Designing a minibinder for a bacterial DUF6891 protein

This site poses a problem of mixed chemistry. Its helices and loops carry many aspartates and glutamates, interspersed with tyrosines, isoleucines and a few basic residues, so a binder has to accommodate charged and nonpolar surfaces side by side.

The target is a bacterial DUF6891 domain-containing protein, possibly a single domain of it: MNDTDKYILDTIRTYVWSDFYDASDVLQVIDDILEDKADEAMLRSAVAPEFEKKAIAEASWPNETDCDRLDRAFDQLNENGIIALQNAGYTMSDGLSDVGEELQQRGRANAKGYCFYHGQDLERAVSGGGLMIAFGDLDDDKTAKTKIGSLVRDVFESHGFSTEWNGDPETRIGIPNIEWKRRKSR

The starting design is a 90-residue minibinder: MEIDDEELKERYKELIEIIFSLHPFIDIEDFDPDKVREKRRLKRIYFLRVFFIMSILREKGDKENLEQLKKVVKETGGDFFTDDDLPDLL

The two are predicted to dock like this:
Amino acid sequence: MNDTDKYILDTIRTYVWSDFYDASDVLQVIDDILEDKADEAMLRSAVAPEFEKKAIAEASWPNETDCDRLDRAFDQLNENGIIALQNAGYTMSDGLSDVGEELQQRGRANAKGYCFYHGQDLERAVSGGGLMIAFGDLDDDKTAKTKIGSLVRDVFESHGFSTEWNGDPETRIGIPNIEWKRRKSR
Amino acid sequence: MEIDDEELKERYKELIEIIFSLHPFIDIEDFDPDKVREKRRLKRIYFLRVFFIMSILREKGDKENLEQLKKVVKETGGDFFTDDDLPDLL
């Protein structure tokens, strides 16, 4: 097994265990990053067994996982005037664009700030590196941005997360000890 | 690591070509949902390939090229991981 195969297998595992991507999505990622030296047949055949491994593991997980608490924290933030988005694009600019679209739909009077994590943050979290949460206000005001950061941090802490944040509106809020166990929805 | 120095140089050159071809599209806003989806797919391909090469550079101890690639990632809108966040290539 060459390094290209190992890297693509690691990507398959990360995307399967994230629970944001179905089998057709993972096969598309293989198509997108496949190289001539890769064992295509082996890589495609690895997708279904990895989903099966995850499905078996789900039975051993607690009834309430960190990902269930994360979903509830995001729901609470959205109920409290925060545009709160999970897996928003793949970069900061994608996440900010998604916030902008959501703001247009909700109306500016109905939102006071935002938070999100994007696809690179998701990949890090699935791999055990913790989750980073971007946040901000809607007027580019550092005092308001800091207040939004404090609100977002406090909501995550109220759902049982330990957070890392120095109070600087120019940094992101870390959730270093999140365990990524996300069950397939029905 | 199974990649020798000549293969690493070719991978690094290939990465620079990918950056050049995709860079004009990474930060361009698009209001067509199909074009936004395609742009995001290409951006993900770009970063997945970048992270692969960064993992190789880390394993080889090539700190100079790793630091150069970190700068390119940051300039193209990627969230930089620490060296510990890069995948292990066993």
């Amino acid at each position: 097994m060459n390094d290209t195969d190992k890297y693509i297998l690691d990507t398959i595992r990360t995307y399967v265990w994230s629970d944001f991507y179905d089998a057709s999505d993972v096969l598309q990622v293989i198509d997108d990053i496949l190289e001539d030296k890769a064992d295509e047949a082996m890589l495609r055949s690895a997708v279904a067994p990895e989903f099966e491994k995850k499905a078996i593991a789900e039975a051993s997980w607690p009834n309430e996982t960190d990902c269930d608490r994360l979903d509830r924290a995001f729901d609470q933030l959205n109920e409290n005037g925060i545009i709160a988005l999970q897996n928003a694009g793949y970069t900061m600019s994608d996440g900010l664009s998604d916030v902008g679209e959501e703001l247009q739909q909700r109306g500016r009077a109905n939102a006071k700030g935002y938070c999100f994590y994007h696809g690179q943050d998701l990949e890090r979290a699935v791999s055990g590196g913790g989750l980073m949460i971007a946040f901000g206000d809607l007027d580019d005001d550092k005092t308001a941005k800091t207040k939004i950061g404090s609100l977002v941090r406090d909501v995550f802490e109220s759902h049982g997360f330990s957070t890392e944040w120095n109070g600087d509106p120019e940094t992101r809020i870390g959730i270093p000890n999140i365990e990524w166990k996300r069950r397939k929805s029905r | 690591m199974e990649i020798d120095d000549e293969e690493l140089k070719e991978r690094y050159k290939e990465l620079i070509e990918i950056i050049f071809s995709l860079h004009p599209f990474i930060d361009i806003e698009d209001f067509d949902p199909d074009k936004v989806r395609e742009k995001r797919r290409l951006k993900r391909i770009y970063f997945l390939r970048v992270f692969f090469i960064m993992s190789i550079l880390r394993e080889k101890g090539d700190k100079e090229n790793l630091e150069q690639l970190k700068k390119v990632v940051k300039e193209t809108g990627g969230d930089f991981f620490t060296d510990d966040d890069l995948p292990d290539l066993l």

Every structure and effect here comes from computing and comparing predicted interfaces, and none is measured. Each trial modifies the incumbent, the best design so far. Replacements always refer to the binder.

Imagine a binder that differs from the starting design only by E7D and R44G. How would its affinity compare? Prediction: far lower. Glu7, in helix 1, forms a salt bridge with the target's Lys37, and Arg44, in helix 2, packs against the target's Tyr15 and Tyr90. Aspartate shortens the first side chain, while glycine removes the second and tends to loosen a helix. No reliable pose emerges, and either replacement could be responsible.

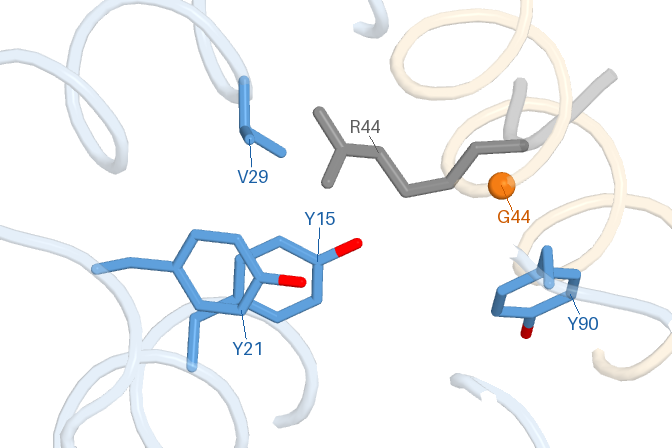
R44G near the target's Tyr15 and Tyr90, with the old side chain gray, the new residue orange and target residues blue. The close-ups each come from a single predicted structure, whose polar contacts are dashed; some don't hold up in repeat predictions, and the text doesn't count them.

Can the variant with R44S and D79T out-bind the incumbent? Prediction: no, it falls far short. Serine offers little surface to the target's two tyrosines. The binder's loop residue Asp79 hydrogen-bonds to the target's His118 and pairs with its Arg172, a salt bridge that threonine cannot form. The variant's placement is too uncertain to separate these losses.

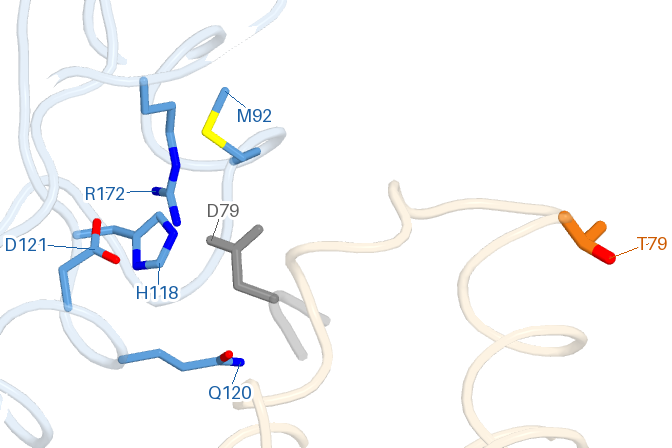
D79T, laid onto the earlier design's pose, near the target's His118, Gln120 and Arg172.

Are R44Y and D85N together harmful or helpful to the complex? Prediction: very harmful. Tyrosine keeps bulk at position 44 but lacks arginine's charge and flexibility. Asparagine neutralizes Asp85, in helix 4, which pairs with the target's Arg124. No dependable pose forms, hinting that size alone may not satisfy position 44.

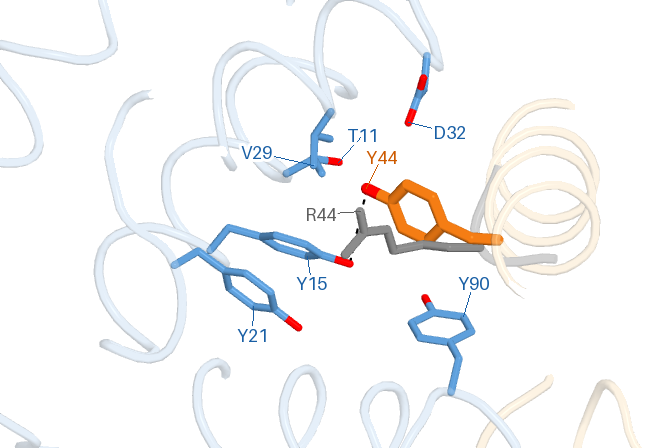
R44Y among the target's Tyr15, Asp32 and Tyr90.

If R11Y and R44D were the only differences from the incumbent, would binding remain the same? Prediction: no, it would decrease sharply. Arg11, in helix 1, hydrogen-bonds to the target's Thr4 and pairs with its Glu35. Both replacements remove positive charge facing an acidic surface, and aspartate adds a negative one. That plausibly explains why the binder finds no settled position.

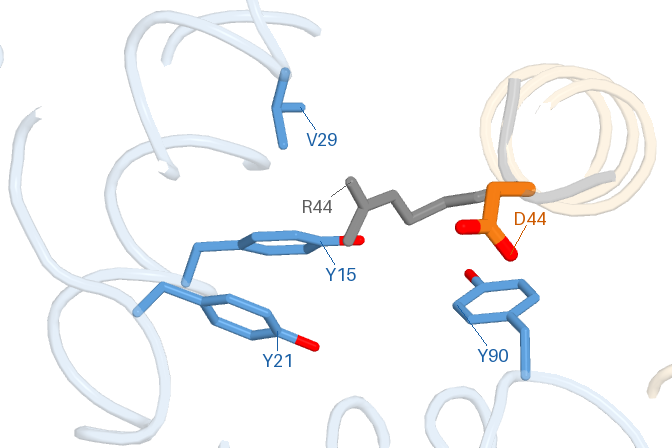
R44D near the target's Tyr15 and Tyr90.

Is the variant with R40L and D79K a stronger or weaker binder than the incumbent? Prediction: much weaker. Arg40, in helix 2, pairs with the target's Asp94 and Asp98, which leucine cannot do. Lysine at position 79 reverses the charge facing the target's Arg172. With no trustworthy pose, the blame cannot be divided.

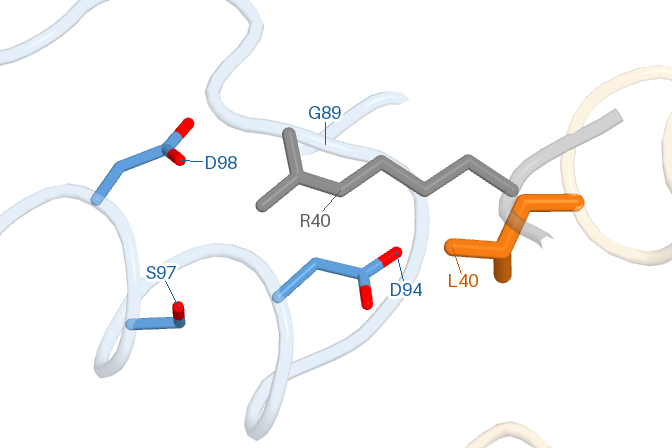
R40L, laid onto the earlier design's pose, near the target's Asp94 and Asp98.

Imagine the incumbent with only R41Y and K43F changed. How would its affinity compare? Prediction: far lower. On helix 2, Arg41 pairs with the target's Asp32, while Lys43 pairs with its Asp94 and hydrogen-bonds to its Thr91. Aromatic rings supply neither salt bridge, a likely reason that no credible pose remains. The starting design is still the incumbent.

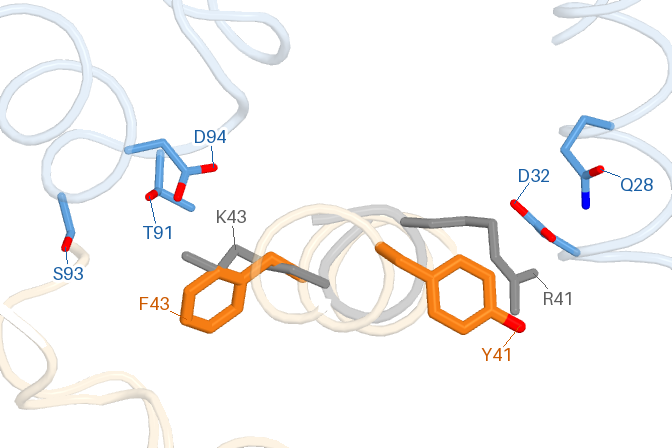
R41Y and K43F near the target's Asp32, Thr91 and Asp94.

Can the variant with I45T and R49K out-bind the incumbent? Prediction: yes, it can. Both positions lie in helix 2. Thr45 rests against the target's Asp32 as isoleucine does, and a smaller, more polar group may suit that acidic neighbor. Lys49 packs against the target's Ile33, whereas arginine pairs with its Glu35. The binder's Arg41 also gains contact with the target's Gln28. Neither replacement can take sole credit, and both enter the new incumbent.

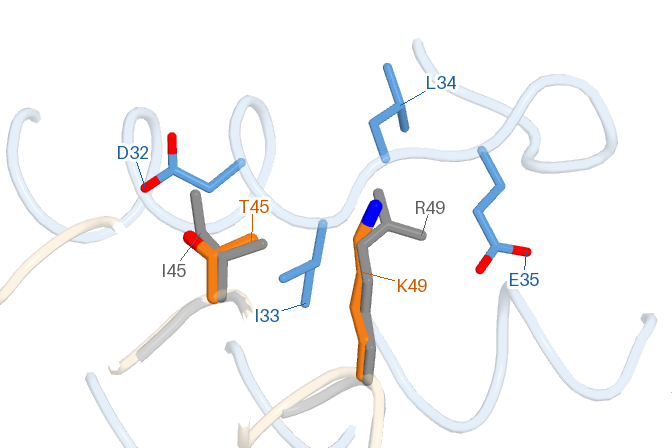
I45T and R49K beside the target's Asp32, Ile33 and Glu35.

Are F47Y and F81W harmful or helpful to the complex? Prediction: neither, roughly neutral. Tyr47, in helix 2, keeps phenylalanine's packing against the target's Tyr90 and Thr91. In a binder loop, Trp81 retains contact with the target's Arg124 and Met132 and extends to its Arg172. These conservative changes appear to add little, and neither is kept.

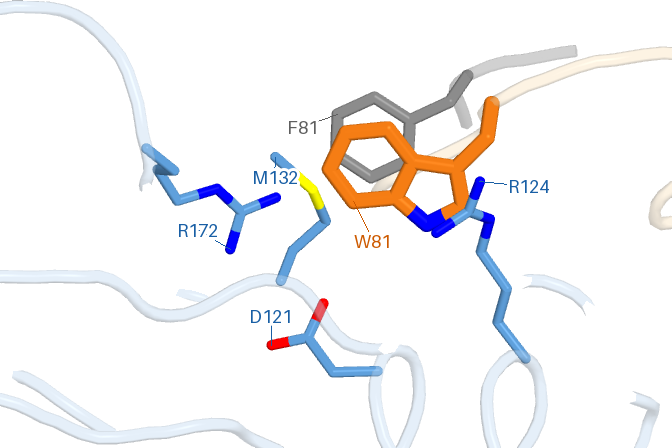
F81W near the target's Arg124, Met132 and Arg172.

If E7N and F81W were the only differences, would binding remain the same? Prediction: yes, about the same. Asn7 gives up the salt bridge with the target's Lys37, and the binder's Arg11 loses its hydrogen bond to the target's Thr4. This time Trp81 only grazes the target's Arg172. These peripheral contacts seem dispensable here, and the incumbent stands.

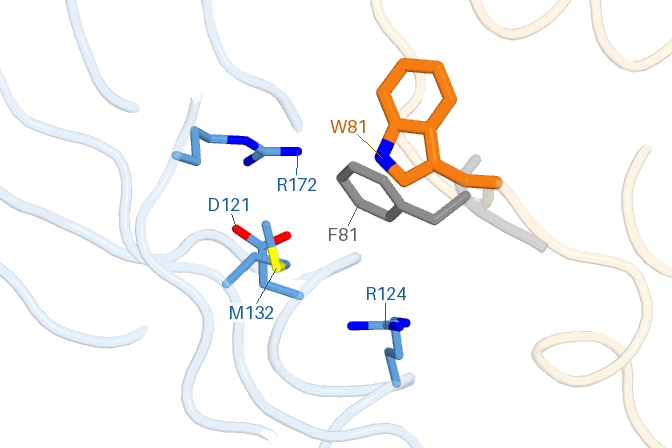
F81W with the target's Asp121, Arg124, Met132 and Arg172.

Is the variant with M1G and R40H a stronger or weaker binder? Prediction: stronger. At the binder's tip, Met1 touches the target's Asn2, whereas glycine just brushes its Asp3. His40 gives up arginine's salt bridges and lies against the target's Gly89 and Asp94. The pose shifts: the binder's Phe31, Lys43 and Asp84 gain packing with the target's Glu101, Asp94 and Met92, respectively, while the binder's Asp79 leaves the target's His118. The gain may come from this overall reseating. Both replacements carry forward.

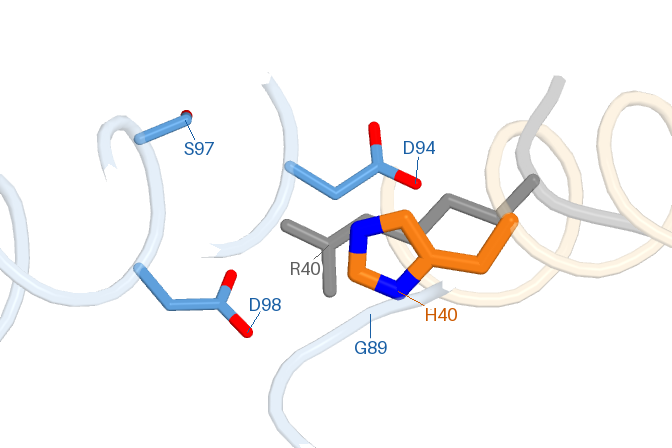
R40H beside the target's Gly89, Asp94 and Asp98.

Imagine the new incumbent with R41I, L48E and D85E. How would its affinity compare? Prediction: far lower. Isoleucine cannot keep Arg41's salt bridge to the target's Asp32. Glutamate puts a charge where Leu48, in helix 2, packs against the target's Thr11 and Ile33. Asp85 now hydrogen-bonds to the target's Thr91, Ser93 and Met92 backbone, an arrangement a longer side chain might upset. Any of these could explain the lack of a reliable pose.

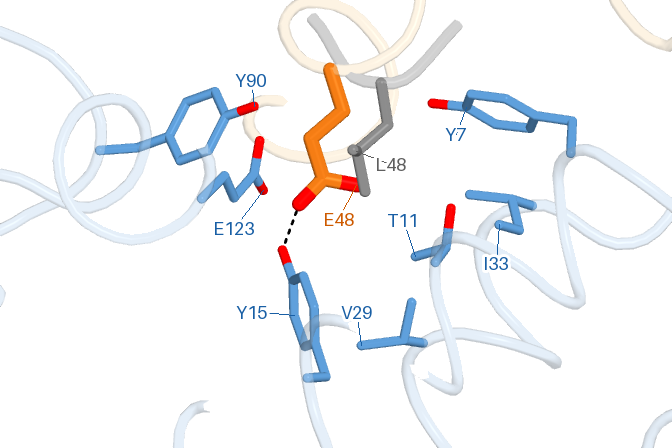
L48E among the target's Tyr7, Thr11 and Ile33.

Can the variant with R41H and T45N out-bind the incumbent? Prediction: no, it falls far short. His41 hardly reaches the target's Asp32, so that salt bridge disappears. Asn45 hydrogen-bonds to the same residue's backbone and packs against the target's Ile33, but the pose shifts and the binder's Leu48 loses its backbone hydrogen bond to the target's Tyr7. The new contacts apparently do not compensate.

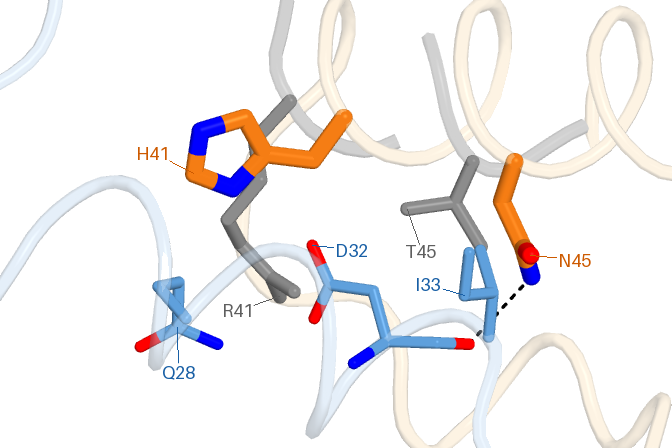
R41H and T45N near the target's Gln28, Asp32 and Ile33.

Are F31L and F52E harmful or helpful to the complex? Prediction: neither, roughly neutral. The loop residue Leu31 loses phenylalanine's contact with the target's Glu101. In helix 2, Phe52 covers the target's Asp3, Thr4 and Tyr7; glutamate keeps the latter two and hydrogen-bonds to Thr4, but approaches the like charge of the target's Glu35. The binder's Lys49 gains a salt bridge to that Glu35. Gains and losses may cancel, and the incumbent stays.

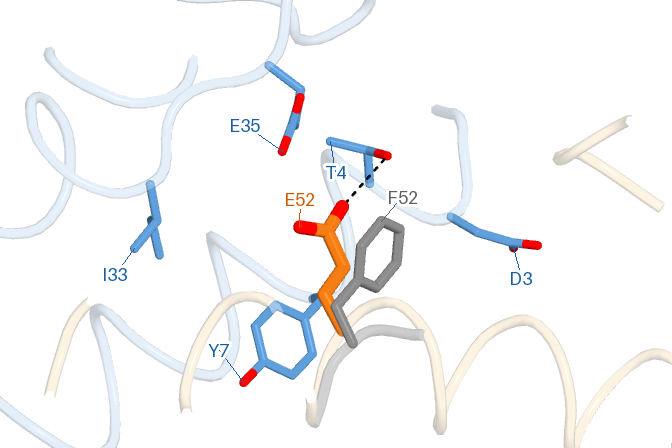
F52E near the target's Thr4, Tyr7 and Glu35.

If I28V, F31S and F52M were the only differences, would binding remain the same? Prediction: no, it would decrease. The binder's loop position 28 has no lasting target contact with either side chain, and Ser31 loses the target's Glu101. Met52 spreads across the target's Thr4, Tyr7, Ile8 and Glu35. However, the pose moves, and the binder's Arg41 and Asp84 lose packing with the target's Asp32 and Met92. Those losses may outweigh methionine's reach.

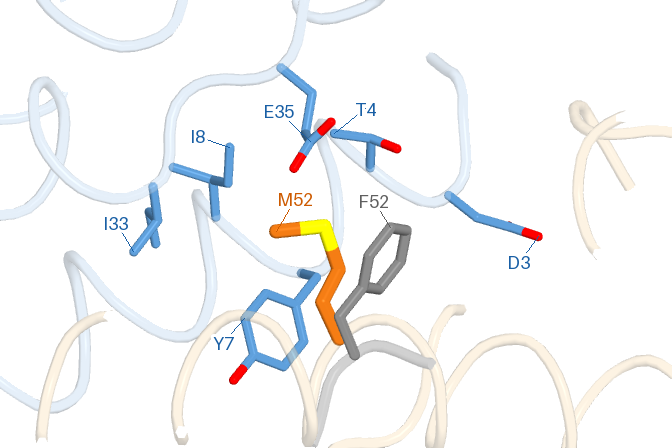
F52M near the target's Thr4, Tyr7, Ile8 and Glu35.

Is the variant with R11N, R41Y and R44Y a stronger or weaker binder? Prediction: much weaker. In the incumbent, Arg11 pairs with the target's Glu35, and Arg41 and Arg44 both pair with its Asp32. Removing all three charges leaves no convincing pose, consistent with these acids needing basic partners.

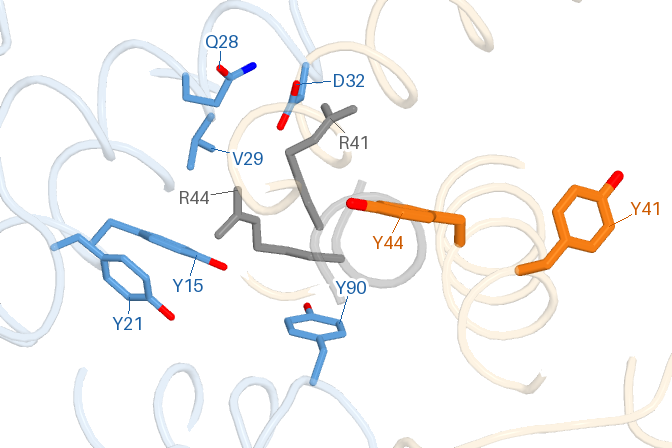
R41Y and R44Y, laid onto the earlier design's pose, near the target's Tyr15, Asp32 and Tyr90.

Imagine the incumbent with only R41L and D85H changed. How would its affinity compare? Prediction: lower. Leu41 merely skims the target's Gln28 and Asp32. His85 leaves aspartate's hydrogen bonds around the target's Thr91 and Ser93 for its Gln120, Asp121 and Arg124. In the shifted pose, the binder's Glu7 and Arg11 also lose their salt bridges, so the cost probably extends beyond the replaced positions.

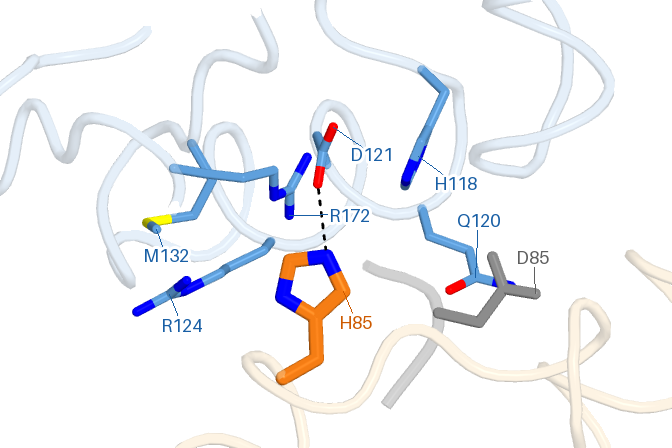
D85H, with the old binder laid onto the new pose, near the target's Gln120, Asp121 and Arg124.

Can the variant with R41L and F47Y out-bind the incumbent? Prediction: no, it falls far short. Leu41 makes no stable target contact, while Tyr47 preserves the packing against the target's Tyr90 and Thr91. The pose shifts, and the binder's Lys43 loses packing with the target's Thr91 and Asp94. Since F47Y appears in an earlier neutral pair, losing Arg41 is the likelier cause.

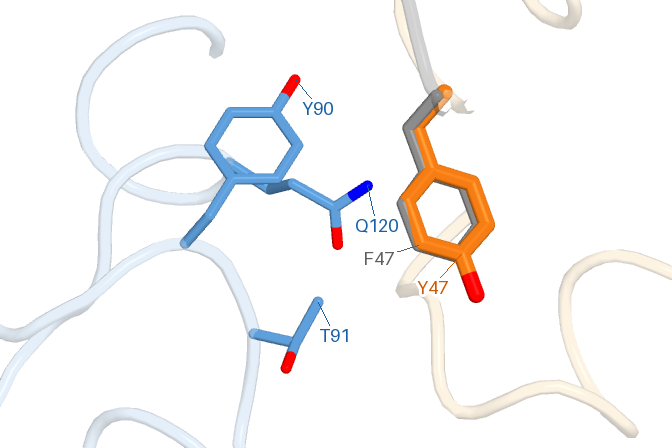
F47Y beside the target's Tyr90, Thr91 and Gln120.

Are I26V, F51D and F52M harmful or helpful to the complex? Prediction: helpful. The binder's loop position 26 stays clear of the target. In helix 2, Phe51 touches the target's Gln120, whereas Asp51 packs against and hydrogen-bonds to its Tyr7. Met52 again covers the target's Thr4, Tyr7, Ile8 and Glu35, and the binder's Arg11 regains its hydrogen bond to Thr4. A polar partner for the tyrosine beside flexible nonpolar packing may explain the gain, although F52M also appears in a losing trial and no replacement is isolated. All three are kept.

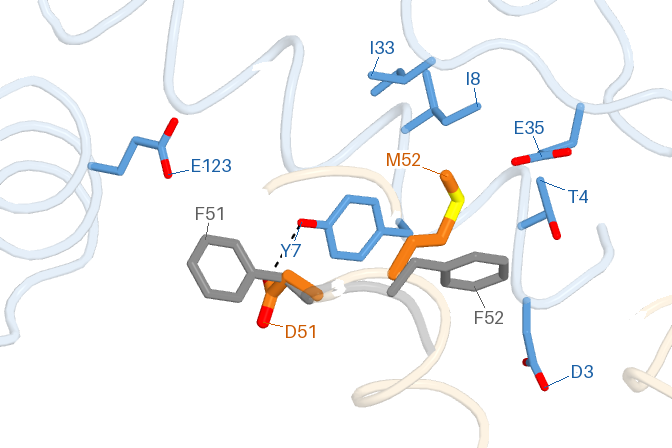
F51D and F52M near the target's Thr4, Tyr7, Ile8 and Glu35.

This variant is the best overall, predicted to bind far better than the start through a confidently modelled interface. It carries M1G, I26V, R40H, I45T, R49K, F51D and F52M: GEIDDEELKERYKELIEIIFSLHPFVDIEDFDPDKVREKHRLKRTYFLKVDMIMSILREKGDKENLEQLKKVVKETGGDFFTDDDLPDLL

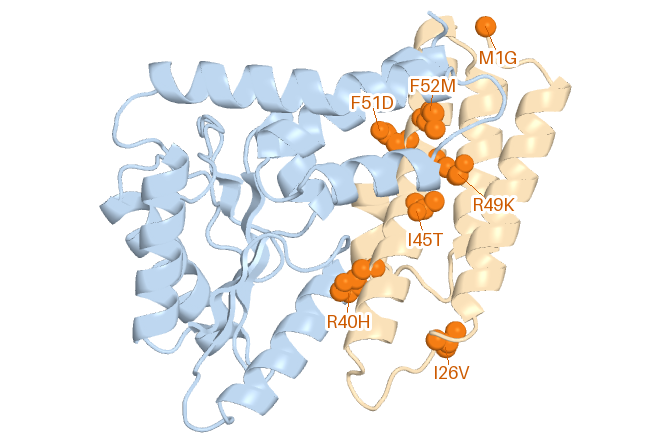
The final complex, with the target pale blue, the binder pale orange and side chains that differ from the start as orange spheres.

What does this target want from a binder? The predictions favor an interface carried by helix 2, with arginines at binder positions 41 and 44 meeting the target's Asp32, and Arg44 also lying against its Tyr15 and Tyr90. Every variant replacing either arginine fares worse, though always alongside other replacements. The favored design also offers Lys43 to the target's Asp94, and Arg11 and Lys49 to its Glu35. Not every acid needs a salt bridge, since compact His40 and Thr45 both arrive in improved designs.

Around these charges, the predictions favor an aromatic ring at binder position 47 against the target's Tyr90, leucine at 48 against its Ile33, and Asp51 with Met52 around its Tyr7. In helix 4, short, hydrogen-bonding Asp85 suits the target's Thr91 and Ser93. The changes to avoid are stripping the central positive charges, substituting aromatic bulk for them and, more tentatively, putting an acid at position 48 or disturbing Asp79 or Asp85.